# A nanobody against a Dabb family protein, substitution by substitution

Let's begin with an arginine. It sits on a helix of our target, a Dabb family protein from a Chloroflexaceae bacterium, and all three CDR loops of our nanobody reach toward its long, positively charged side chain. Every structure and binding effect we discuss here is a computational prediction, with no measurement behind it.

The target: MIRHMVLFRRHPDASDHQIAALLAMLRKLPETIPEIRSFEVANDEVGSDRSATFGLLSHFDDMAALRRYQEHPDHQAVVAHIRVLTEWSRTWDYTVETSESSETCDA

The starting nanobody: QVKLEESGGGSVQAGGSLRLSCAASGHTDGADVMGWFRQVPGKEREGVARIHLKDGPPWYADSVRDRFTISQDNAKNTVYLQMNSLKLEDTAIYYCTLDIEDEEDPGRYYTVWGQGTQVTVSS

Here is the predicted structure of the unmutated complex.
């Protein structure tokens, strides 16, 4: 299983309402992109100078599934909105094992 | 090597209109966002409008929403800023920008800036 993590920094000129709309668009991607096994989008709650503004945590079966997701037209449409509303993004992609210990961390 | 050629600036009375143009030329492979910033002397540069060239979602600063419209002509690698109902506060140097994805390092972007064009709104 591949974990796909992305952190985003909003443009200083983007408004809270514009960012909220972007997050809503991101949260709808699992409805139309079957490769997505899980998809979490959240705001940063600390707000320090080192903090991103928001991010996503997602899972895919393998690197090929991640690539199909990234190439999906619905994803590319949301990327267009990201590109005008954010200053930067940074990704972190790696293999994880599915196990019961991951489930207990959430409890 | 990328060049941005800005035009359409000038002087206008309050309530009037101007249309800025920005044409990108040279090696524009990977270009994905064009936009406009403005700077009033003694203040920081502020974003005015941006547009994603492929899919066209525009962004506007709240101060110009409903008065300014950004549009594009993909065949000419050109964007326009139609500025209506101009106010004294819109007086500034307007800079065109182009964001380009690095062909050899996807996910990394750099910004090309125009030379700036003066817009002066008078009463």
């Amino acid at each position: 299983m591949i974990r796909h993590m992305v952190l985003f920094r909003r443009h200083p000129d983007a408004s809270d309402h514009q960012i909220a709309a972007l997050l809503a668009m991101l949260r709808k991607l699992p409805e139309t992109i079957p490769e997505i096994r899980s998809f979490e989008v959240a705001n940063d709650e600390v707000g320090s100078d080192r903090s991103a503004t928001f991010g996503l945590l997602s899972h895919f079966d393998d690197m090929a599934a991640l690539r199909r997701y990234q190439e999906h037209p619905d994803h590319q449409a949301v990327v267009a909105h990201i590109r005008v509303l954010t200053e930067w993004s940074r990704t972190w992609d790696y293999t994880v094992e599915t196990s019961e210990s991951s489930e207990t961390c959430d409890a | 090597q990328v060049k941005l050629e800005e035009s359409g600036g000038g002087s206008v009375q309050a309530g009037g209109s101007l249309r800025l143009s920005c044409a990108a030329s040279g090696h524009t492979d990977g270009a994905d966002v064009m936009g406009w910033f403005r700077q009033v002397p003694g203040k920081e540069r502020e974003g005015v409008a941006r547009i994603h060239l492929k899919d066209g979602p525009p962004w506007y600063a709240d101060s110009v929403r409903d008065r300014f419209t950004i549009s594009q002509d993909n065949a000419k690698n050109t964007v326009y800023l139609q500025m209506n109902s101009l106010k004294l506060e819109d007086t500034a140097i307007y800079y065109c920008t182009l964001d380009i994805e690095d062909e050899e390092d996807p996910g990394r972007y750099y910004t090309v800036w125009g030379q700036g064009t003066q817009v002066t709104v008078s009463s």

Numbering runs sequentially along each chain, with no antibody scheme. Our arginine is the target's R83. The binder forms salt bridges to it through D32 and D99, and packs against it with V33, H52 and Y109. Nearby, the binder's CDR2 covers the target's A80, H81, V84 and L85 and reaches toward H11, D13 and Q18.

A script chooses the substitutions, and each variant is built on and compared with the best design so far, the current lead.

## D55W

With D55W, in CDR2, the binder is predicted to hold the target more tightly. The aspartate touches only the target's A80, whereas tryptophan lies along the helix over Q76, A77 and A80. Alanines offer nothing to a charge, so a nonpolar side chain plausibly suits them better. This variant becomes the current lead.

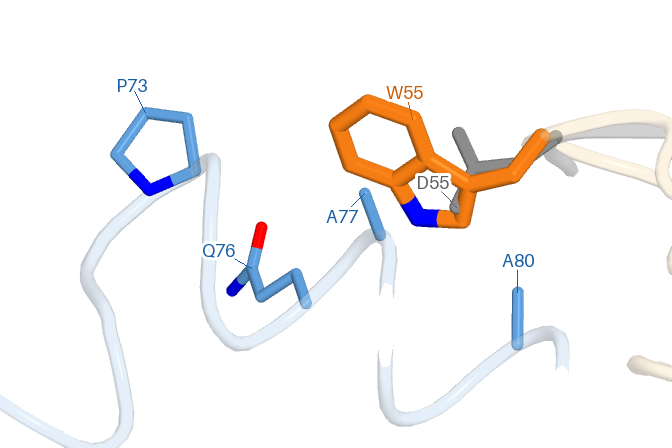
D55W beside the target's P73, Q76, A77 and A80, with the old side chain in gray, the new one in orange and target residues in blue. These views use one predicted model apiece and draw its polar contacts as dashes; the text counts only contacts that most of the models share.

## P57D

It seems from the prediction that P57D binds far less strongly than the current lead. This CDR2 proline rests against the target's A80 and H81, and with aspartate there is no reliable pose to inspect. Burying a charge on that patch may cost too much. Proline stays.

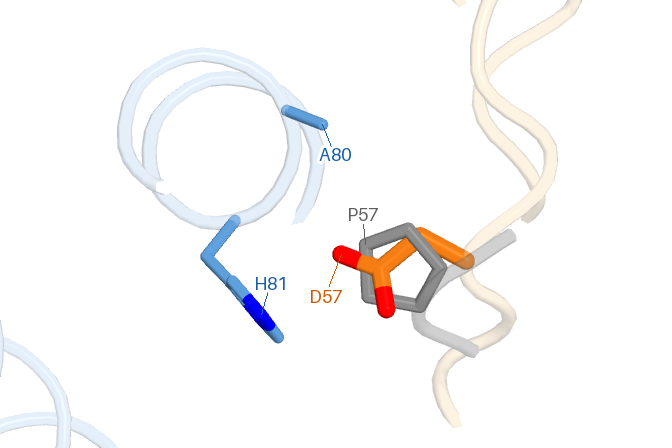
P57D with the target's A80 and H81.

## W55L

For W55L, the predicted call is essentially no change in binding. Leucine keeps the contact with the target's A80 and gives up Q76 and A77. So tryptophan's extra reach appears dispensable, and the earlier gain may come from replacing a charge with something hydrophobic. We carry on with W55.

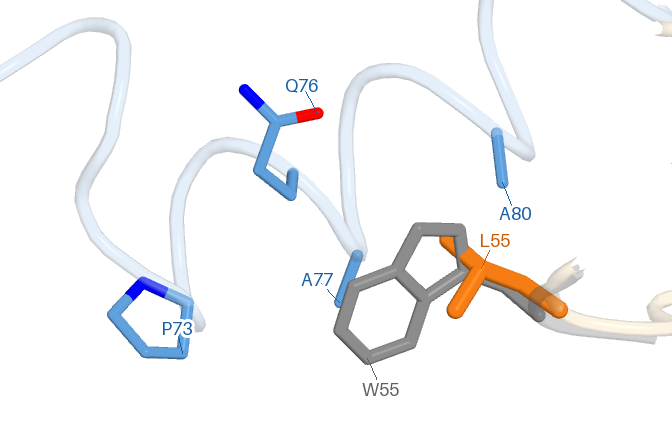
W55L near the target's P73, Q76, A77 and A80.

## D29Y

With D29Y, in CDR1, modelled binding matches that of the current lead. Neither aspartate nor tyrosine makes lasting contact with the target, which probably explains why so different a side chain goes unnoticed. We keep D29.

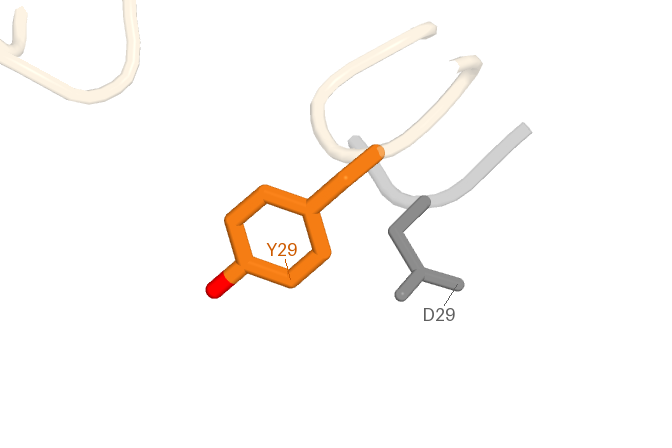
D29Y, with no target residue near enough to draw.

## P57R

The P57R variant is expected to bind much more weakly than the current lead. In place of proline's packing on the target's A80 and H81, we again get no trustworthy pose. Both signs of charge now fare badly here, suggesting that the patch disfavors charge itself, though arginine's bulk could add to the trouble. Proline remains.

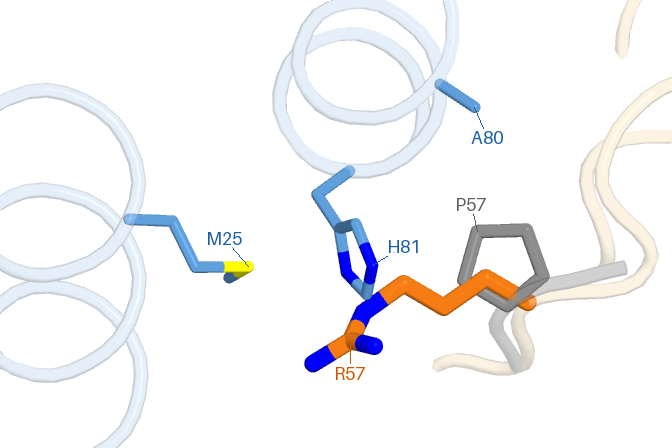
P57R laid onto the earlier design's pose, with the target's M25, A80 and H81.

## D32H

For D32H, the prediction is a large drop in binding. This CDR1 aspartate forms a salt bridge with the target's R83, and the histidine variant finds no convincing pose. Histidine is bulkier and mostly neutral, so it is presumably a poor partner for arginine. D32 stays.

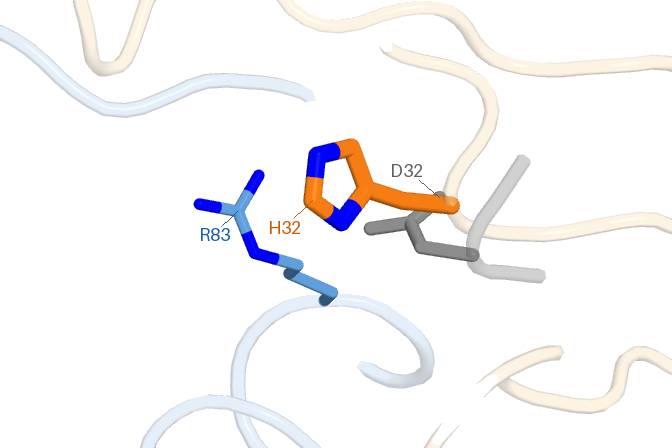
D32H with the target's R83.

## Y109Q

With Y109Q, in CDR3, the computed binding is far looser. Tyrosine packs against the target's R83; glutamine does too, and adds hydrogen bonds to R83 and S89. Elsewhere, the binder's D32 gains packing on the target's R83 and its R50 a hydrogen bond to H11, while its W55 loses touch with A77.

That looks like a good trade, and the contacts do not explain the result. Perhaps a flat aromatic ring against arginine is worth more than hydrogen bonds that water could also supply. We keep tyrosine.

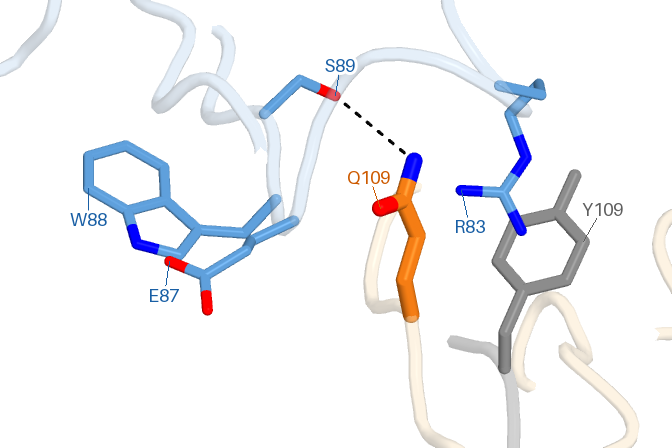
Y109Q among the target's R83, E87, W88 and S89.

## D99L

It appears that D99L binds far less strongly in the model. Here CDR3 gives up its salt bridge to the target's R83, and no dependable pose emerges. Leucine cannot balance a positive charge, and the binder's D32 apparently cannot compensate. D99 is retained.

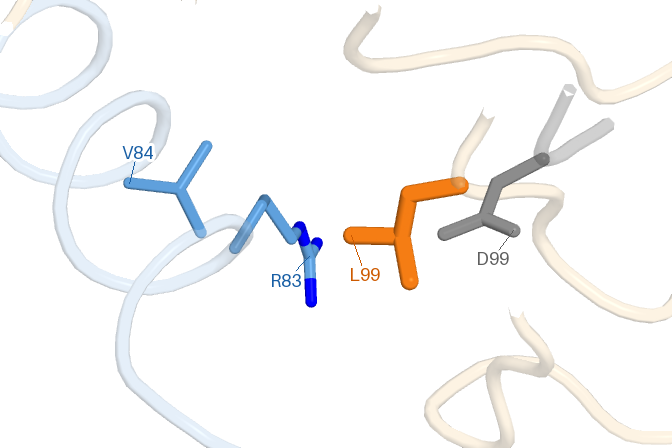
D99L with the target's R83 and V84.

## Y109R

The predicted call on Y109R is reduced binding. Like tyrosine, the new arginine packs on the target's R83, and it also hydrogen-bonds to the backbone of E87, but it brings one positive charge close to another. Once more the binder's R50 gains a hydrogen bond to the target's H11, and W55 leaves A77. Repulsion may contribute, yet neutral glutamine fares worse, so the missing ring is the likelier common cause. The current lead stands.

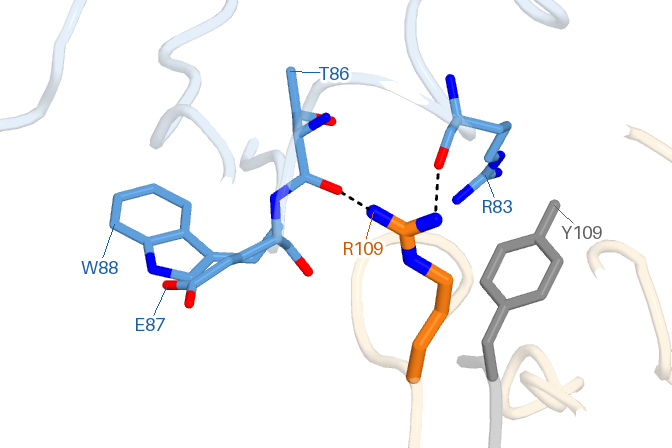
Y109R among the target's R83, T86, E87 and W88.

## Y109L

With Y109L, the binder is expected to hold the target more loosely. Leucine only grazes the target's R83, where tyrosine lies against it, and the binder's W55 again loses A77. Polar, charged and aliphatic replacements all fall short, which points to a preference for the aromatic ring. Y109 stays.

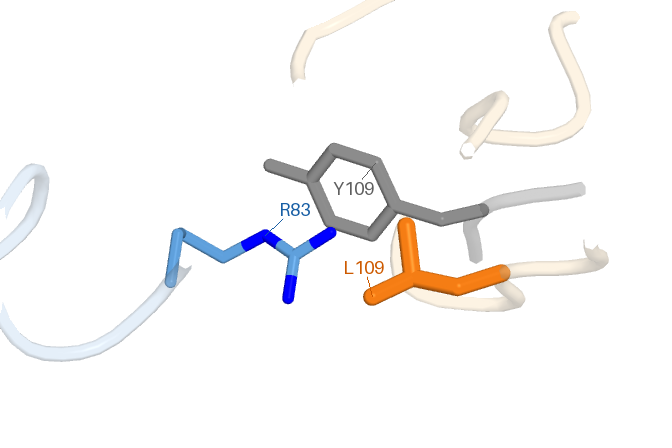
Y109L with the target's R83.

## R50L

The R50L variant seems, by prediction, to bind less strongly than the current lead. This CDR2 arginine packs against the target's H11 and V84 and hydrogen-bonds to the V84 backbone. With leucine the nanobody adopts a different pose, in which position 50 meets A80 and H81 instead. Arginine's reach and hydrogen bond may help set the binder's orientation, and we keep it.

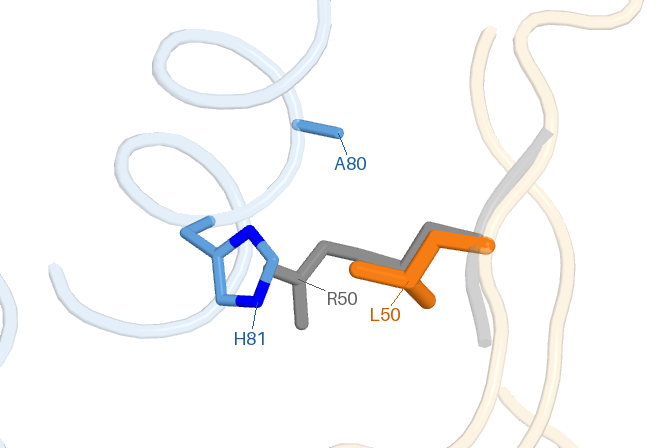
R50L with the target's A80 and H81, the old binder laid onto the new pose.

## P57V

For P57V, the prediction is greatly enhanced binding. Valine packs against the target's A80 and H81, just as proline does, so the contacts alone do not account for the gain. Valine is also compact and nonpolar, but it frees the backbone from proline's ring, which may let CDR2 settle more comfortably. This variant, carrying D55W+P57V, becomes the current lead.

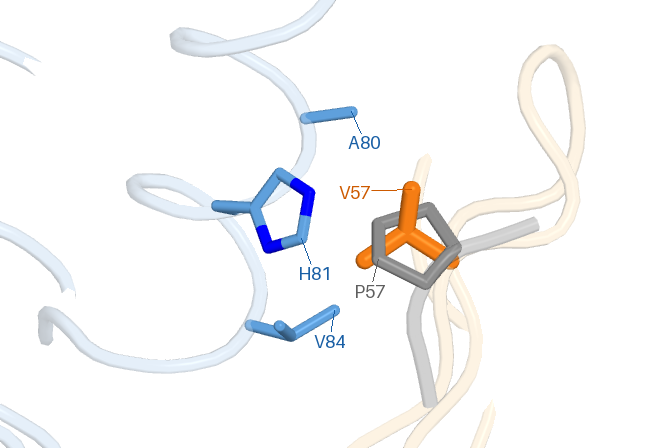
P57V beside the target's A80, H81 and V84.

## V57N

With V57N, modelled binding is looser. Asparagine preserves valine's packing on the target's A80 and H81 and adds a hydrogen bond to the A80 backbone. That bond may not repay the cost of taking an amide out of water. Together with aspartate and arginine, this suggests that the position prefers a nonpolar side chain. Valine stays.

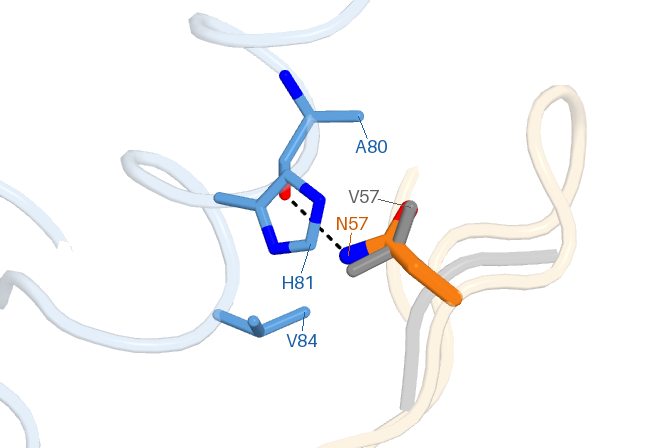
V57N beside the target's A80, H81 and V84.

## R108Y

The R108Y variant is predicted to bind about as strongly as the current lead. This CDR3 arginine sits near a like charge, R90 on a strand of the target, while tyrosine makes no persistent contact. You might expect removing the repulsion to help, but it is probably weak at the edge of the interface. We keep R108.

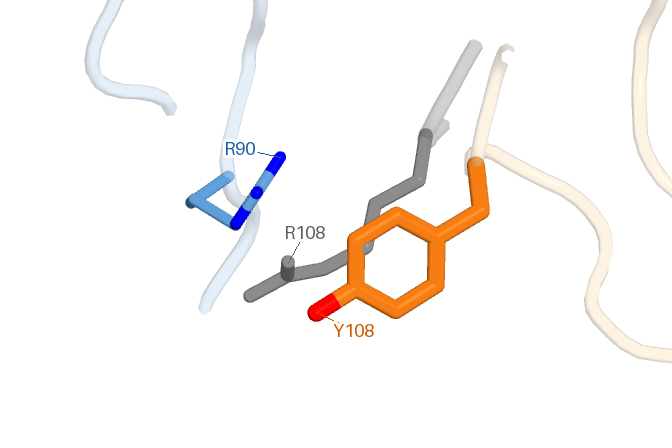
R108Y with the target's R90.

## W59G

The computed call on W59G is sharply reduced binding. This CDR2 tryptophan packs on the target's D13, V84 and L85 and hydrogen-bonds to Q18; glycine merely brushes Q18 and V84. The binder's A61 picks up a contact with the target's D13, but its Y60 loses a backbone hydrogen bond to Q18. Removing the ring likely leaves a hollow between the target's loop and helices. W59 remains.

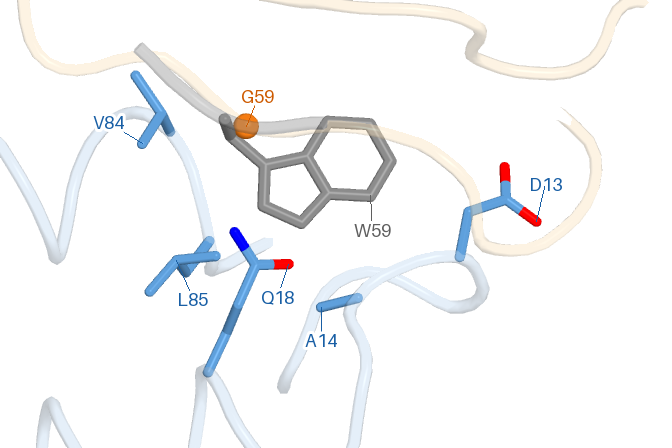
W59G among the target's D13, A14, Q18, V84 and L85.

## V33I

With V33I, in CDR1, the binder is predicted to bind more loosely. Isoleucine touches the target's R83 and V84 just as valine does, but the binder's R50 loses its packing on V84. The space may be so snug that one extra carbon nudges a neighbor aside. We stay with valine.

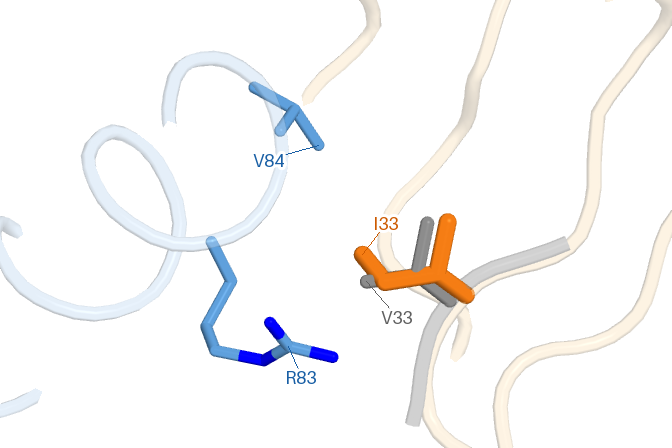
V33I with the target's R83 and V84.

## R108K

It seems that R108K binds about as strongly as the current lead, as modelled. Lysine keeps the positive charge but, unlike arginine, neither stays near the target's R90 nor holds any other contact. With tyrosine equally uneventful, this position appears to contribute little. R108 is kept.

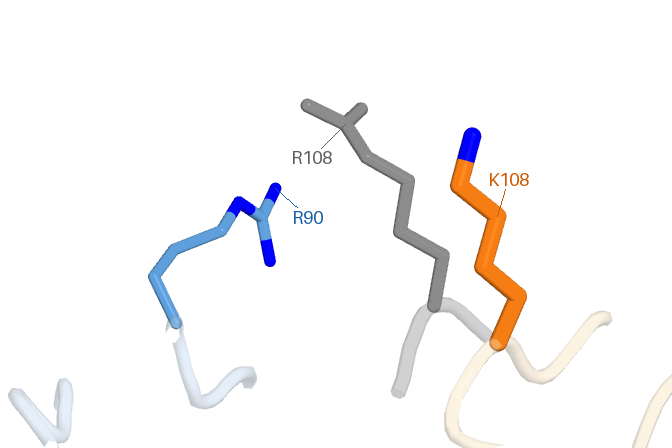
R108K with the target's R90.

## W59L

For W59L, the predicted call is weaker binding. Leucine retains contact with the target's D13 and V84 and adds H11 and A14, but loses L85 and the hydrogen bond to Q18.

The neighbors rearrange too. The binder's R50 moves its hydrogen bond from the target's V84 backbone to that of R83, approaching a like charge. The binder's V57 gains contact with the target's V84 as V33 loses it, and framework residue G47 drops its backbone hydrogen bond to the target's D13. Leucine costs less than glycine, so partly filling the space probably helps, but tryptophan stays.

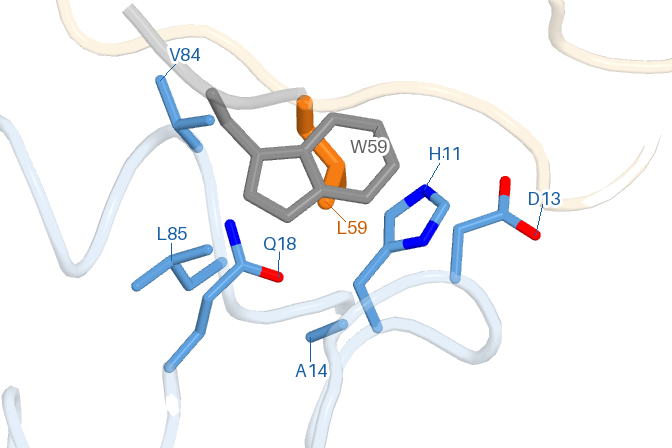
W59L among the target's H11, D13, A14, Q18, V84 and L85.

## D32T

With D32T, the expected binding is looser. The salt bridge to the target's R83 becomes a neutral hydrogen bond. That is a milder setback than histidine, suggesting that a small polar group does part of the job while a negative charge does it better. We keep D32.

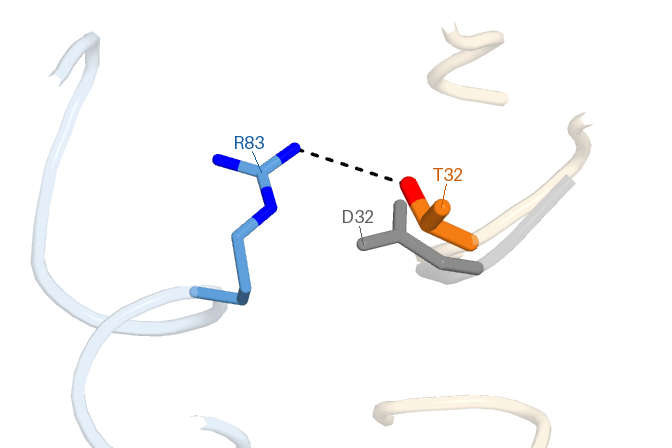
D32T with the target's R83.

## What this target wants

The best design overall is D55W+P57V. It is predicted to bind far better than the starting nanobody, and its modelled interface is a confident one.

The final sequence: QVKLEESGGGSVQAGGSLRLSCAASGHTDGADVMGWFRQVPGKEREGVARIHLKWGVPWYADSVRDRFTISQDNAKNTVYLQMNSLKLEDTAIYYCTLDIEDEEDPGRYYTVWGQGTQVTVSS

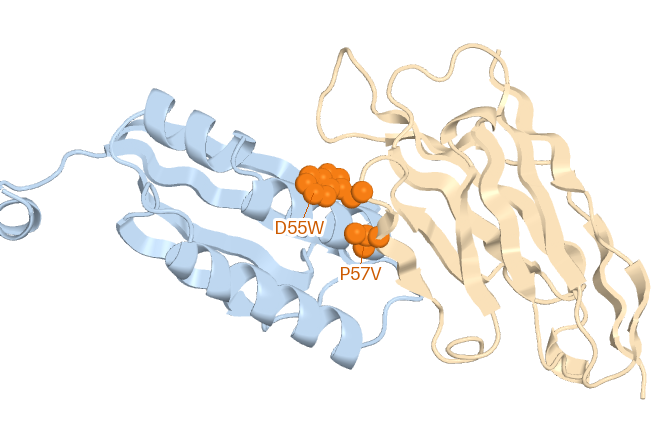
The whole final complex, with the target in pale blue, the binder in pale orange and the side chains that differ from the start as orange spheres.

So we return to the target's R83. The predictions favor surrounding it with negative charge at binder positions 32 and 99, an aromatic ring at 109 and a snug valine at 33.

Along the helix around the target's A80 and H81, they favor nonpolar side chains: tryptophan or leucine at binder position 55, and valine at 57. Around the target's V84, they favor the binder's R50, which reaches the backbone, and its W59, which spans D13, Q18 and L85. Binder positions 29 and 108 appear tolerant.

What the predictions disfavor is removing either acid beside the target's R83, putting charge or polarity at binder position 57, enlarging 33, or shrinking 50 or 59. And a new hydrogen bond is no promise of improvement: at 57 and 109, the side chains that add hydrogen bonds are predicted to bind more weakly than the valine and tyrosine they replace.